The target is the head-to-tail stopper.

Target sequence: MQLIFTERVEILRPRRIRGDYGGFVESWDDPEVIPVAAPVSVQQVSTSEDETGSSQLVVTKWRLYSQPPYLLDQFETNDRIRVIGGVGGTWVVGDPEHWRGPLLPHTEVDLEVYRGTSRA

Starting minibinder sequence: DLHRLLGRFALMLYYLNQKKYGPGSVESVTVKQESDDEVSVYIKRNGETISFKTTIEEIKKTLQ

A model of the two together, with the target as the first chain:
């Protein structure tokens, strides 16, 4: 792996609106955009295809590392991110892991490609 | 998770070298597993590349 902190991200958070069937639904019509101040490094961990068997749908696992000592407490499970620089694109955000110890405070979070097929 | 172990080791090297040599001094840290236990490390710092080899076991001890 090559670790370099040249990438920036924006968090895309869906809005919660009241659904017609009771409860709430998430709307992506006008997501909240939250800039992330600290530099990040987005690393490719693995490549996988969608379980539907379509060769046009590739689910790629990626991992975001924040630059120590910055903790990125703003991520939520249903967030997406937009990557600025590097490979670009929009990504699905997993559950973040925050390392809060004094030696190396940082955040790790798994990402998956959202926008369908990646050939490159 | 081996990628997280190697990622954390690379993060530590990045952070400590930037502390010692100043902000912006480290361009990249590359960590490459050569075998089941052997790891090569390359730190690009102030226009030069520093390299050394270590082991998975030494990395685990360092990150304890």
């Amino acid at each position: 792996m090559q670790l370099i902190f040249t990438e920036r991200v924006e968090i895309l958070r869906p809005r919660r609106i009241r659904g017609d069937y009771g409860g709430f639904v998430e709307s992506w019509d006008d997501p909240e955009v939250i800039p992330v101040a600290a530099p990040v490094s987005v690393q490719q961990v693995s490549t996988s295809e969608d379980e539907t068997g379509s060769s046009q749908l590739v689910v790629t696992k990626w991992r975001l590392y924040s630059q120590p000592p910055y903790l990125l407490d703003q991520f939520e499970t249903n967030d997406r991110i937009r990557v600025i620089g590097g490979v670009g694109g929009t990504w699905v955000v997993g559950d973040p892991e925050h390392w809060r110890g004094p030696l190396l405070p940082h955040t790790e979070v798994d990402l998956e490609v959202y926008r369908g097929t990646s050939r490159a | 998770d081996l990628h997280r172990l190697l990622g954390r080791f690379a993060l530590m090297l990045y952070y400590l070298n930037q502390k010692k040599y100043g902000p912006g001094s480290v361009e990249s840290v590359t960590v490459k597993q050569e075998s089941d236990d052997e790891v090569s490390v390359y730190i690009k710092r102030n226009g030069e590349t520093i390299s050394f080899k270590t082991t998975i076991e030494e990395i685990k001890k360092t990150l304890q």

All structures here are computed, and every binding outcome is judged from the predicted interface rather than measured.

Trial 1 applies R4E/S28T to the starting design, the initial reference. Binder R4, on the first helix, forms salt bridges with target E97, E108 and D110 and lies against the like-charged R63. Binder S28, on the first strand, contacts target Q2. Where R4E/S28T is made, predicted affinity falls sharply. No reliable pose emerges. Glutamate is plausibly repelled by the three acidic residues, although the two mutations are not separated.

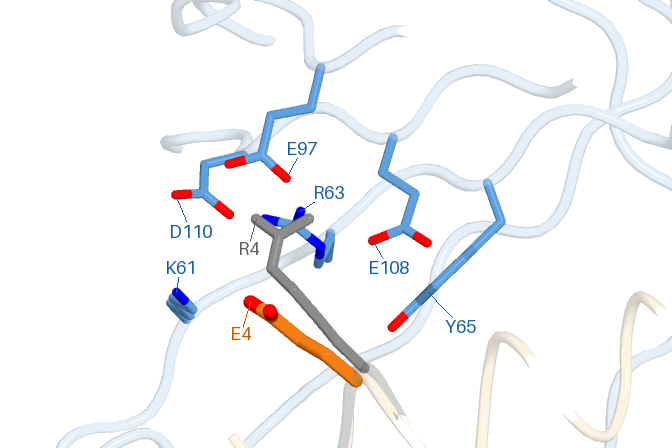
R4E near target R63, E97, E108 and D110, with the old side chain gray, the new one orange and target residues blue. Only one of the repeated predictions is pictured each time, with dashes for its possible hydrogen bonds; some don't hold up in repeat predictions, and the text doesn't count them.

Trial 2, R4N/Q18N, replaces the same arginine and shortens helical Q18, which grazes target Q67. For this variant, predicted binding deteriorates greatly. The binder's placement is uncertain. Asparagine is short and neutral, so lost salt bridges may contribute.

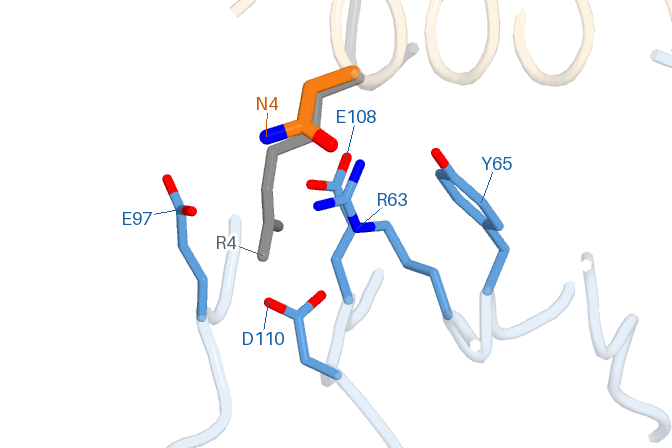
R4N, overlaid on the reference pose, near target R63, E97, E108 and D110.

Trial 3 tests H3L/R4N. Next to the salt-bridging arginine, binder H3 rests against target Q43, V45, R63 and Y65 and hydrogen-bonds to the last two. With H3L/R4N, the binder's modelled hold loosens markedly. There is no trustworthy pose. Leucine cannot make side-chain hydrogen bonds, but its cost cannot be separated from that of R4N.

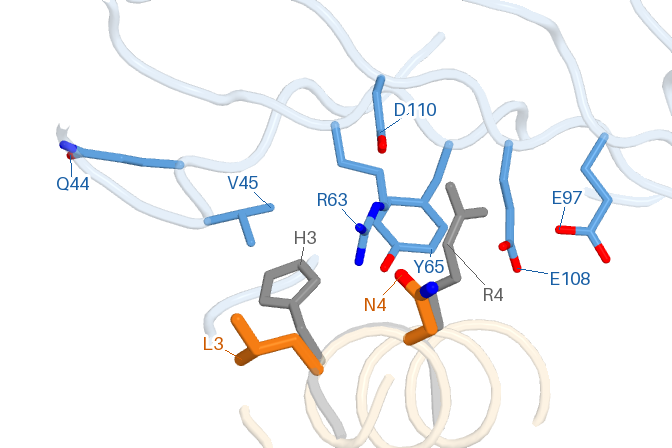
H3L/R4N, overlaid on the reference pose, near target V45, R63, Y65 and E108.

Trial 4 makes L11D, at a helix position surrounded by target L3, F5, Y65, P68 and H106. For this variant, the interface is predicted to bind far worse. The model finds no dependable arrangement, probably because burying a carboxylate in this largely nonpolar pocket strips away its water with little compensation.

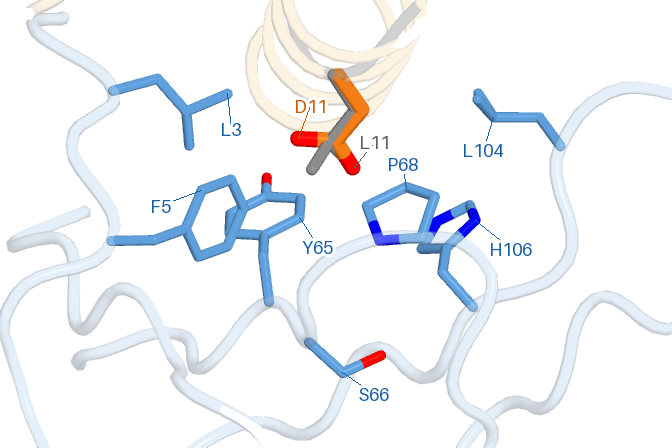
L11D, overlaid on the reference pose, among target L3, F5, Y65, P68 and H106.

Trial 5 alters the first strand with E27D/V29M. Binder E27 brushes target L3 and I4, while binder V29 shares a backbone hydrogen bond with target L3. The variant is predicted to engage the target less strongly than the reference does. Its contacts are unresolved. Replacing a β-branched valine, which favors strands, may unsettle the backbone pairing, though E27D could also contribute.

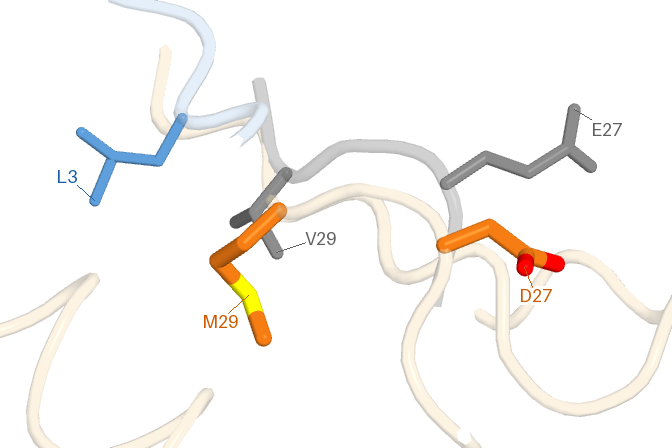
E27D/V29M beside target L3.

Trial 6 makes R4H alone, at the arginine bridging target E97, E108 and D110. Where R4H is made, computed affinity drops steeply. No convincing pose results. Histidine is shorter and mostly uncharged at neutral pH, so it is probably a poor partner for this acidic cluster.

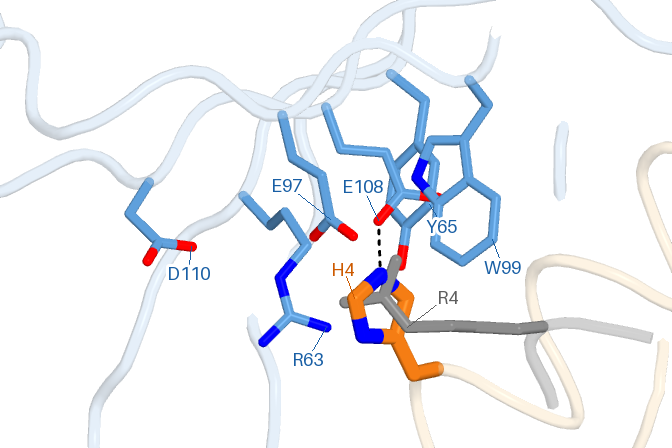
R4H near target R63, E97, W99, E108 and D110.

Trial 7, R4D, exchanges the same salt-bridging arginine for aspartate. Binding is expected to deteriorate severely. The pose is again uncertain, but a negative charge facing three target carboxylates is a likely cause.

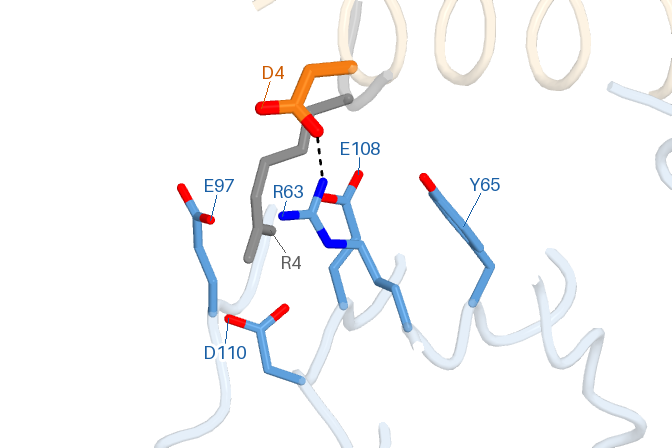
R4D near target R63, Y65, E97, E108 and D110.

Trial 8 tests R4I/R8L. Binder R8, one helical turn from R4, also forms salt bridges with target E97 and E108 and leans on W99. With both mutations, the predicted hold loosens greatly. The binder cannot be placed reliably. Removing both arginines presumably leaves the acidic cluster without a countercharge.

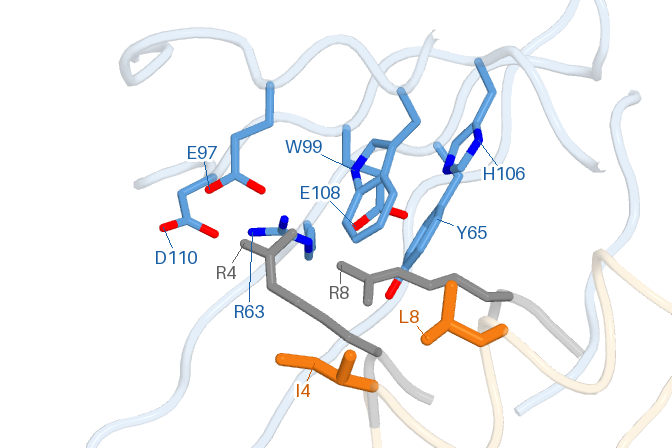
R4I/R8L near target R63, E97, W99, E108 and D110.

Trial 9 makes E27P, at the strand residue that skims target L3 and I4. The modelled interface binds worse. Proline keeps only a faint contact with target L3, a change too small to explain the result. Its constrained backbone and missing amide hydrogen may disturb the strand.

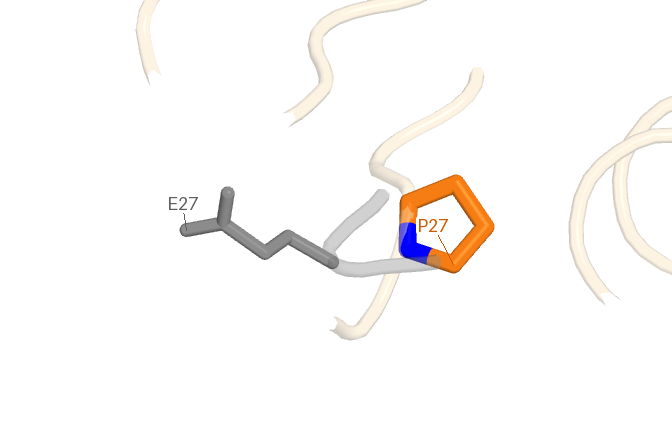
E27P, with no target residue close enough to be drawn.

Trial 10, Q18M, changes the helical glutamine in marginal contact with target Q67. The variant is predicted to engage the target more strongly than the reference does. Binder M18 lightly touches target P68 and P69, and binder Y15 gains contacts with target P69 and P105. A nonpolar side chain may suit these proline-rich loops and help seat the neighboring helical turn. The Q18M design becomes the reference.

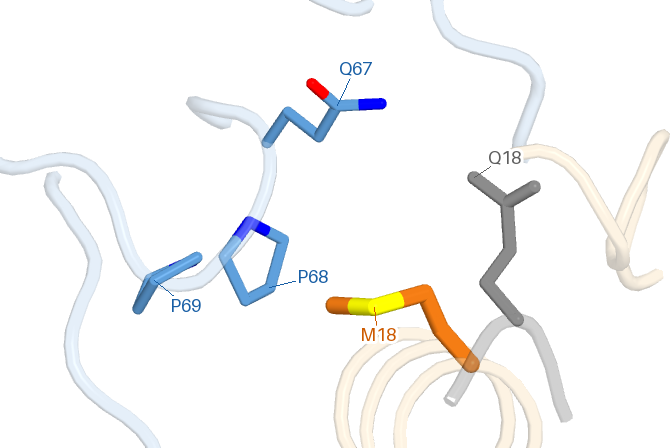
Q18M beside target Q67, P68 and P69.

Trial 11 adds R4Q/A10L. Binder R4 still pairs with the acidic cluster, and helical A10 sits against target L3. Where R4Q/A10L is made, predicted affinity falls far below that of the reference. Without a credible pose, lost charge at position 4 and crowding at position 10 both remain possible causes.

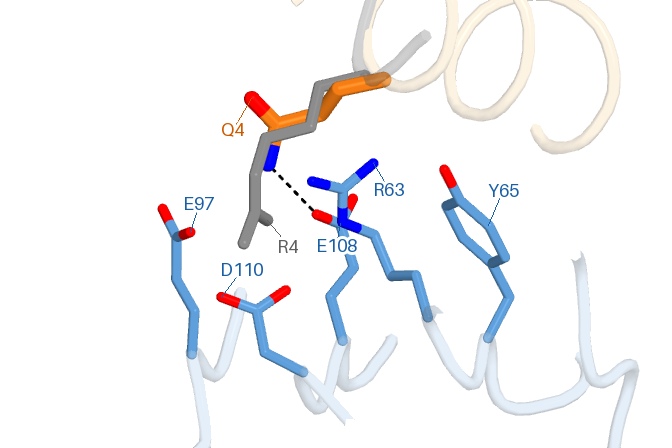
R4Q near target R63, Y65, E97, E108 and D110.

Trial 12 tests L11I/Y14F on the first helix. In the reference, binder L11 contacts target L3, F5, Y65, P68, L104 and H106, while binder Y14 touches target F5 and Q67 and hydrogen-bonds to the latter. For this variant, predicted binding improves. I11 retains the same neighbors, and F14 gives up the hydrogen bond but adds target P68. Elsewhere, binder R8 gains target L104 as binder Y15 loses it, and binder M12 gains target L103. The pair may fit this nonpolar surface more closely, although neither mutation can be credited alone. Both join Q18M in the new reference.

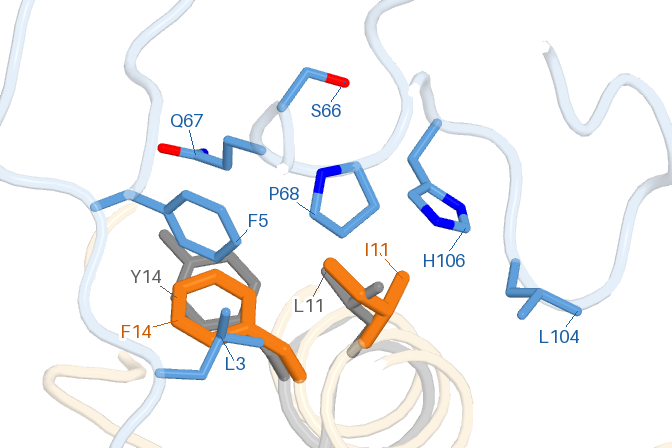
L11I/Y14F among target L3, F5, Q67, P68, L104 and H106.

Trial 13, R4V/E27H, changes the arginine at the acidic cluster and the strand residue just reaching target L3 and I4. With R4V/E27H, the modelled hold is about unchanged. Binder V4 touches target R63 but forms no salt bridges, and binder H27 settles against target I4. Binder D1 loses its salt bridge to target R63, binder H3 loses its hydrogen bond to R63 and its backbone hydrogen bond with target Y65, and binder R8 approaches the like-charged R63.

The contacts do not readily explain this tolerance. H27 or the mutations already adopted may compensate, but in either case R4 is dispensable in this combination. The reference stays as it is.

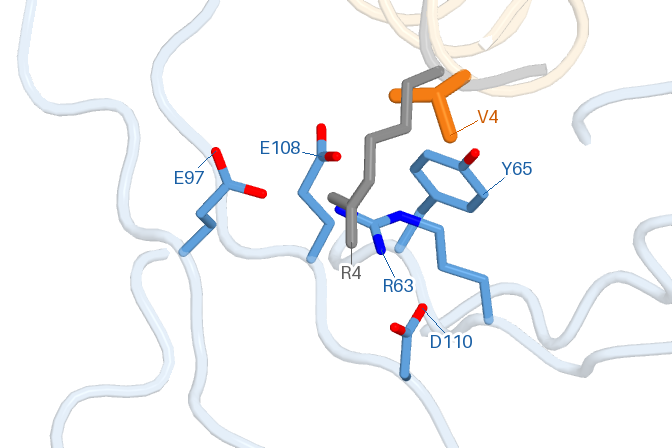
R4V near target R63, Y65, E97, E108 and D110.

Trial 14 makes R8D. Binder R8 now bridges target E97 and E108 while lying against W99 and L104. For the R8D variant, the interface is computed to bind far worse. No reliable complex emerges. Aspartate probably repels the glutamates and is too short to cover the tryptophan.

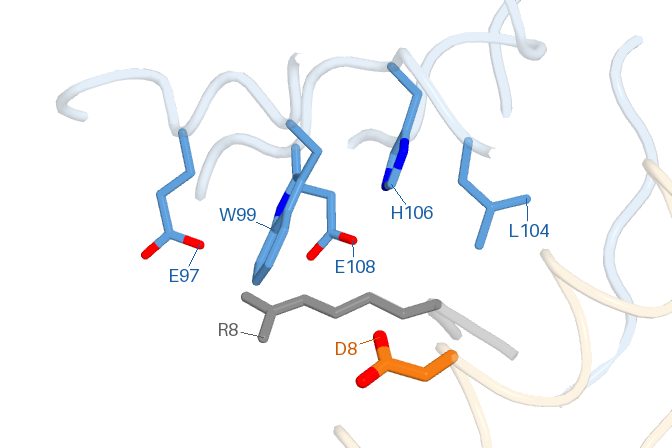
R8D near target E97, W99, L104, H106 and E108.

Trial 15, R4N/I11Y, changes both the arginine at the acidic cluster and the isoleucine in the pocket around target L3, F5 and Y65. The variant is predicted to engage the target much less strongly than the reference does. Its contacts cannot be assigned. Tyrosine may be too bulky for the pocket, but R4N also appears in earlier large losses and could be responsible.

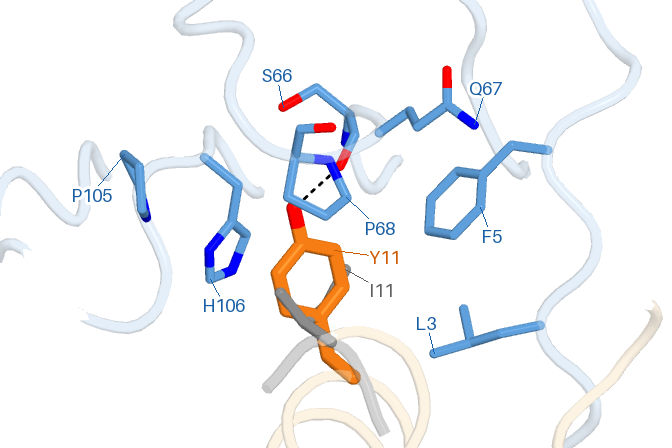
I11Y among target L3, F5, P68, P105 and H106.

Trial 16 repeats R4D on the current reference, where R4 still bridges target E97, E108 and D110. Where this mutation is made, predicted affinity again drops sharply. This time a pose is available. Binder D4 forms a salt bridge with target R63, but binder D1 loses its own, and binder H3 loses its hydrogen bond to R63 and its contact with target Q43. The new ion pair apparently cannot make up for these losses and for an acid near the acidic cluster.

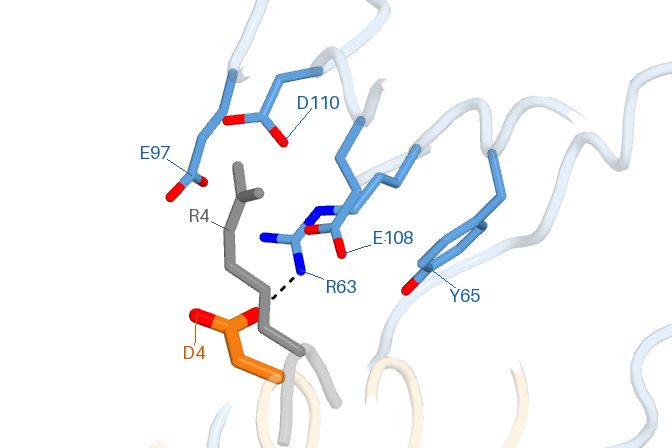
R4D beside target R63, Y65, E97, E108 and D110.

Trial 17, R8E, replaces the arginine that contacts target E97, W99, L104 and E108. For this variant, predicted binding deteriorates greatly. The pose is unresolved. Glutamate is longer than aspartate yet also brings a large loss, which suggests that charge reversal is the shared problem.

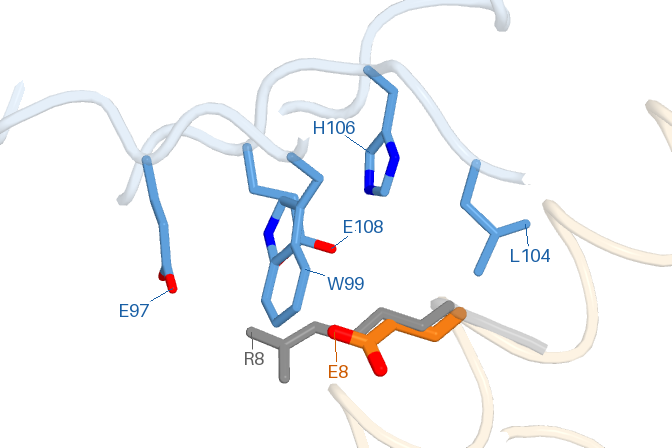
R8E near target E97, W99, L104, H106 and E108.

The best design overall comes from trial 12 and carries L11I/Y14F/Q18M. It is predicted to bind far better than the starting design, and its interface is modelled with confidence.

Final sequence: DLHRLLGRFAIMLFYLNMKKYGPGSVESVTVKQESDDEVSVYIKRNGETISFKTTIEEIKKTLQ

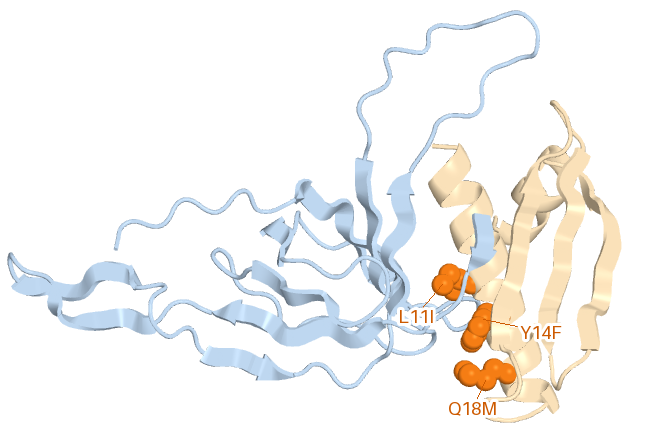
The final complex, with the target pale blue, the binder pale orange and the L11I/Y14F/Q18M side chains as orange spheres.

The predictions favor a binder whose first helix offers positive charge to target E97, E108 and D110 and nonpolar side chains to the surface around target L3, F5, P68 and L104. Arginine suits binder positions 4 and 8, and every variant with an acid at either fares far worse. The only tolerated replacement at position 4 is valine, seen together with E27H in the improved design. On the nonpolar side, the predictions favor an aliphatic residue at binder position 11, best as isoleucine paired with F14, and methionine at 18, with Y15 against the target's prolines. Aspartate at 11 is disfavored, and a bulky aromatic there may be too.

The favored design also keeps binder D1 and H3 as polar partners for target R63, with H3 also hydrogen-bonded to Y65, and pairs the backbones of binder V29 and V31 with target L3 and M1. None of these binder positions is tested alone, but the predictions argue against mutations likely to disturb that strand, such as proline at 27.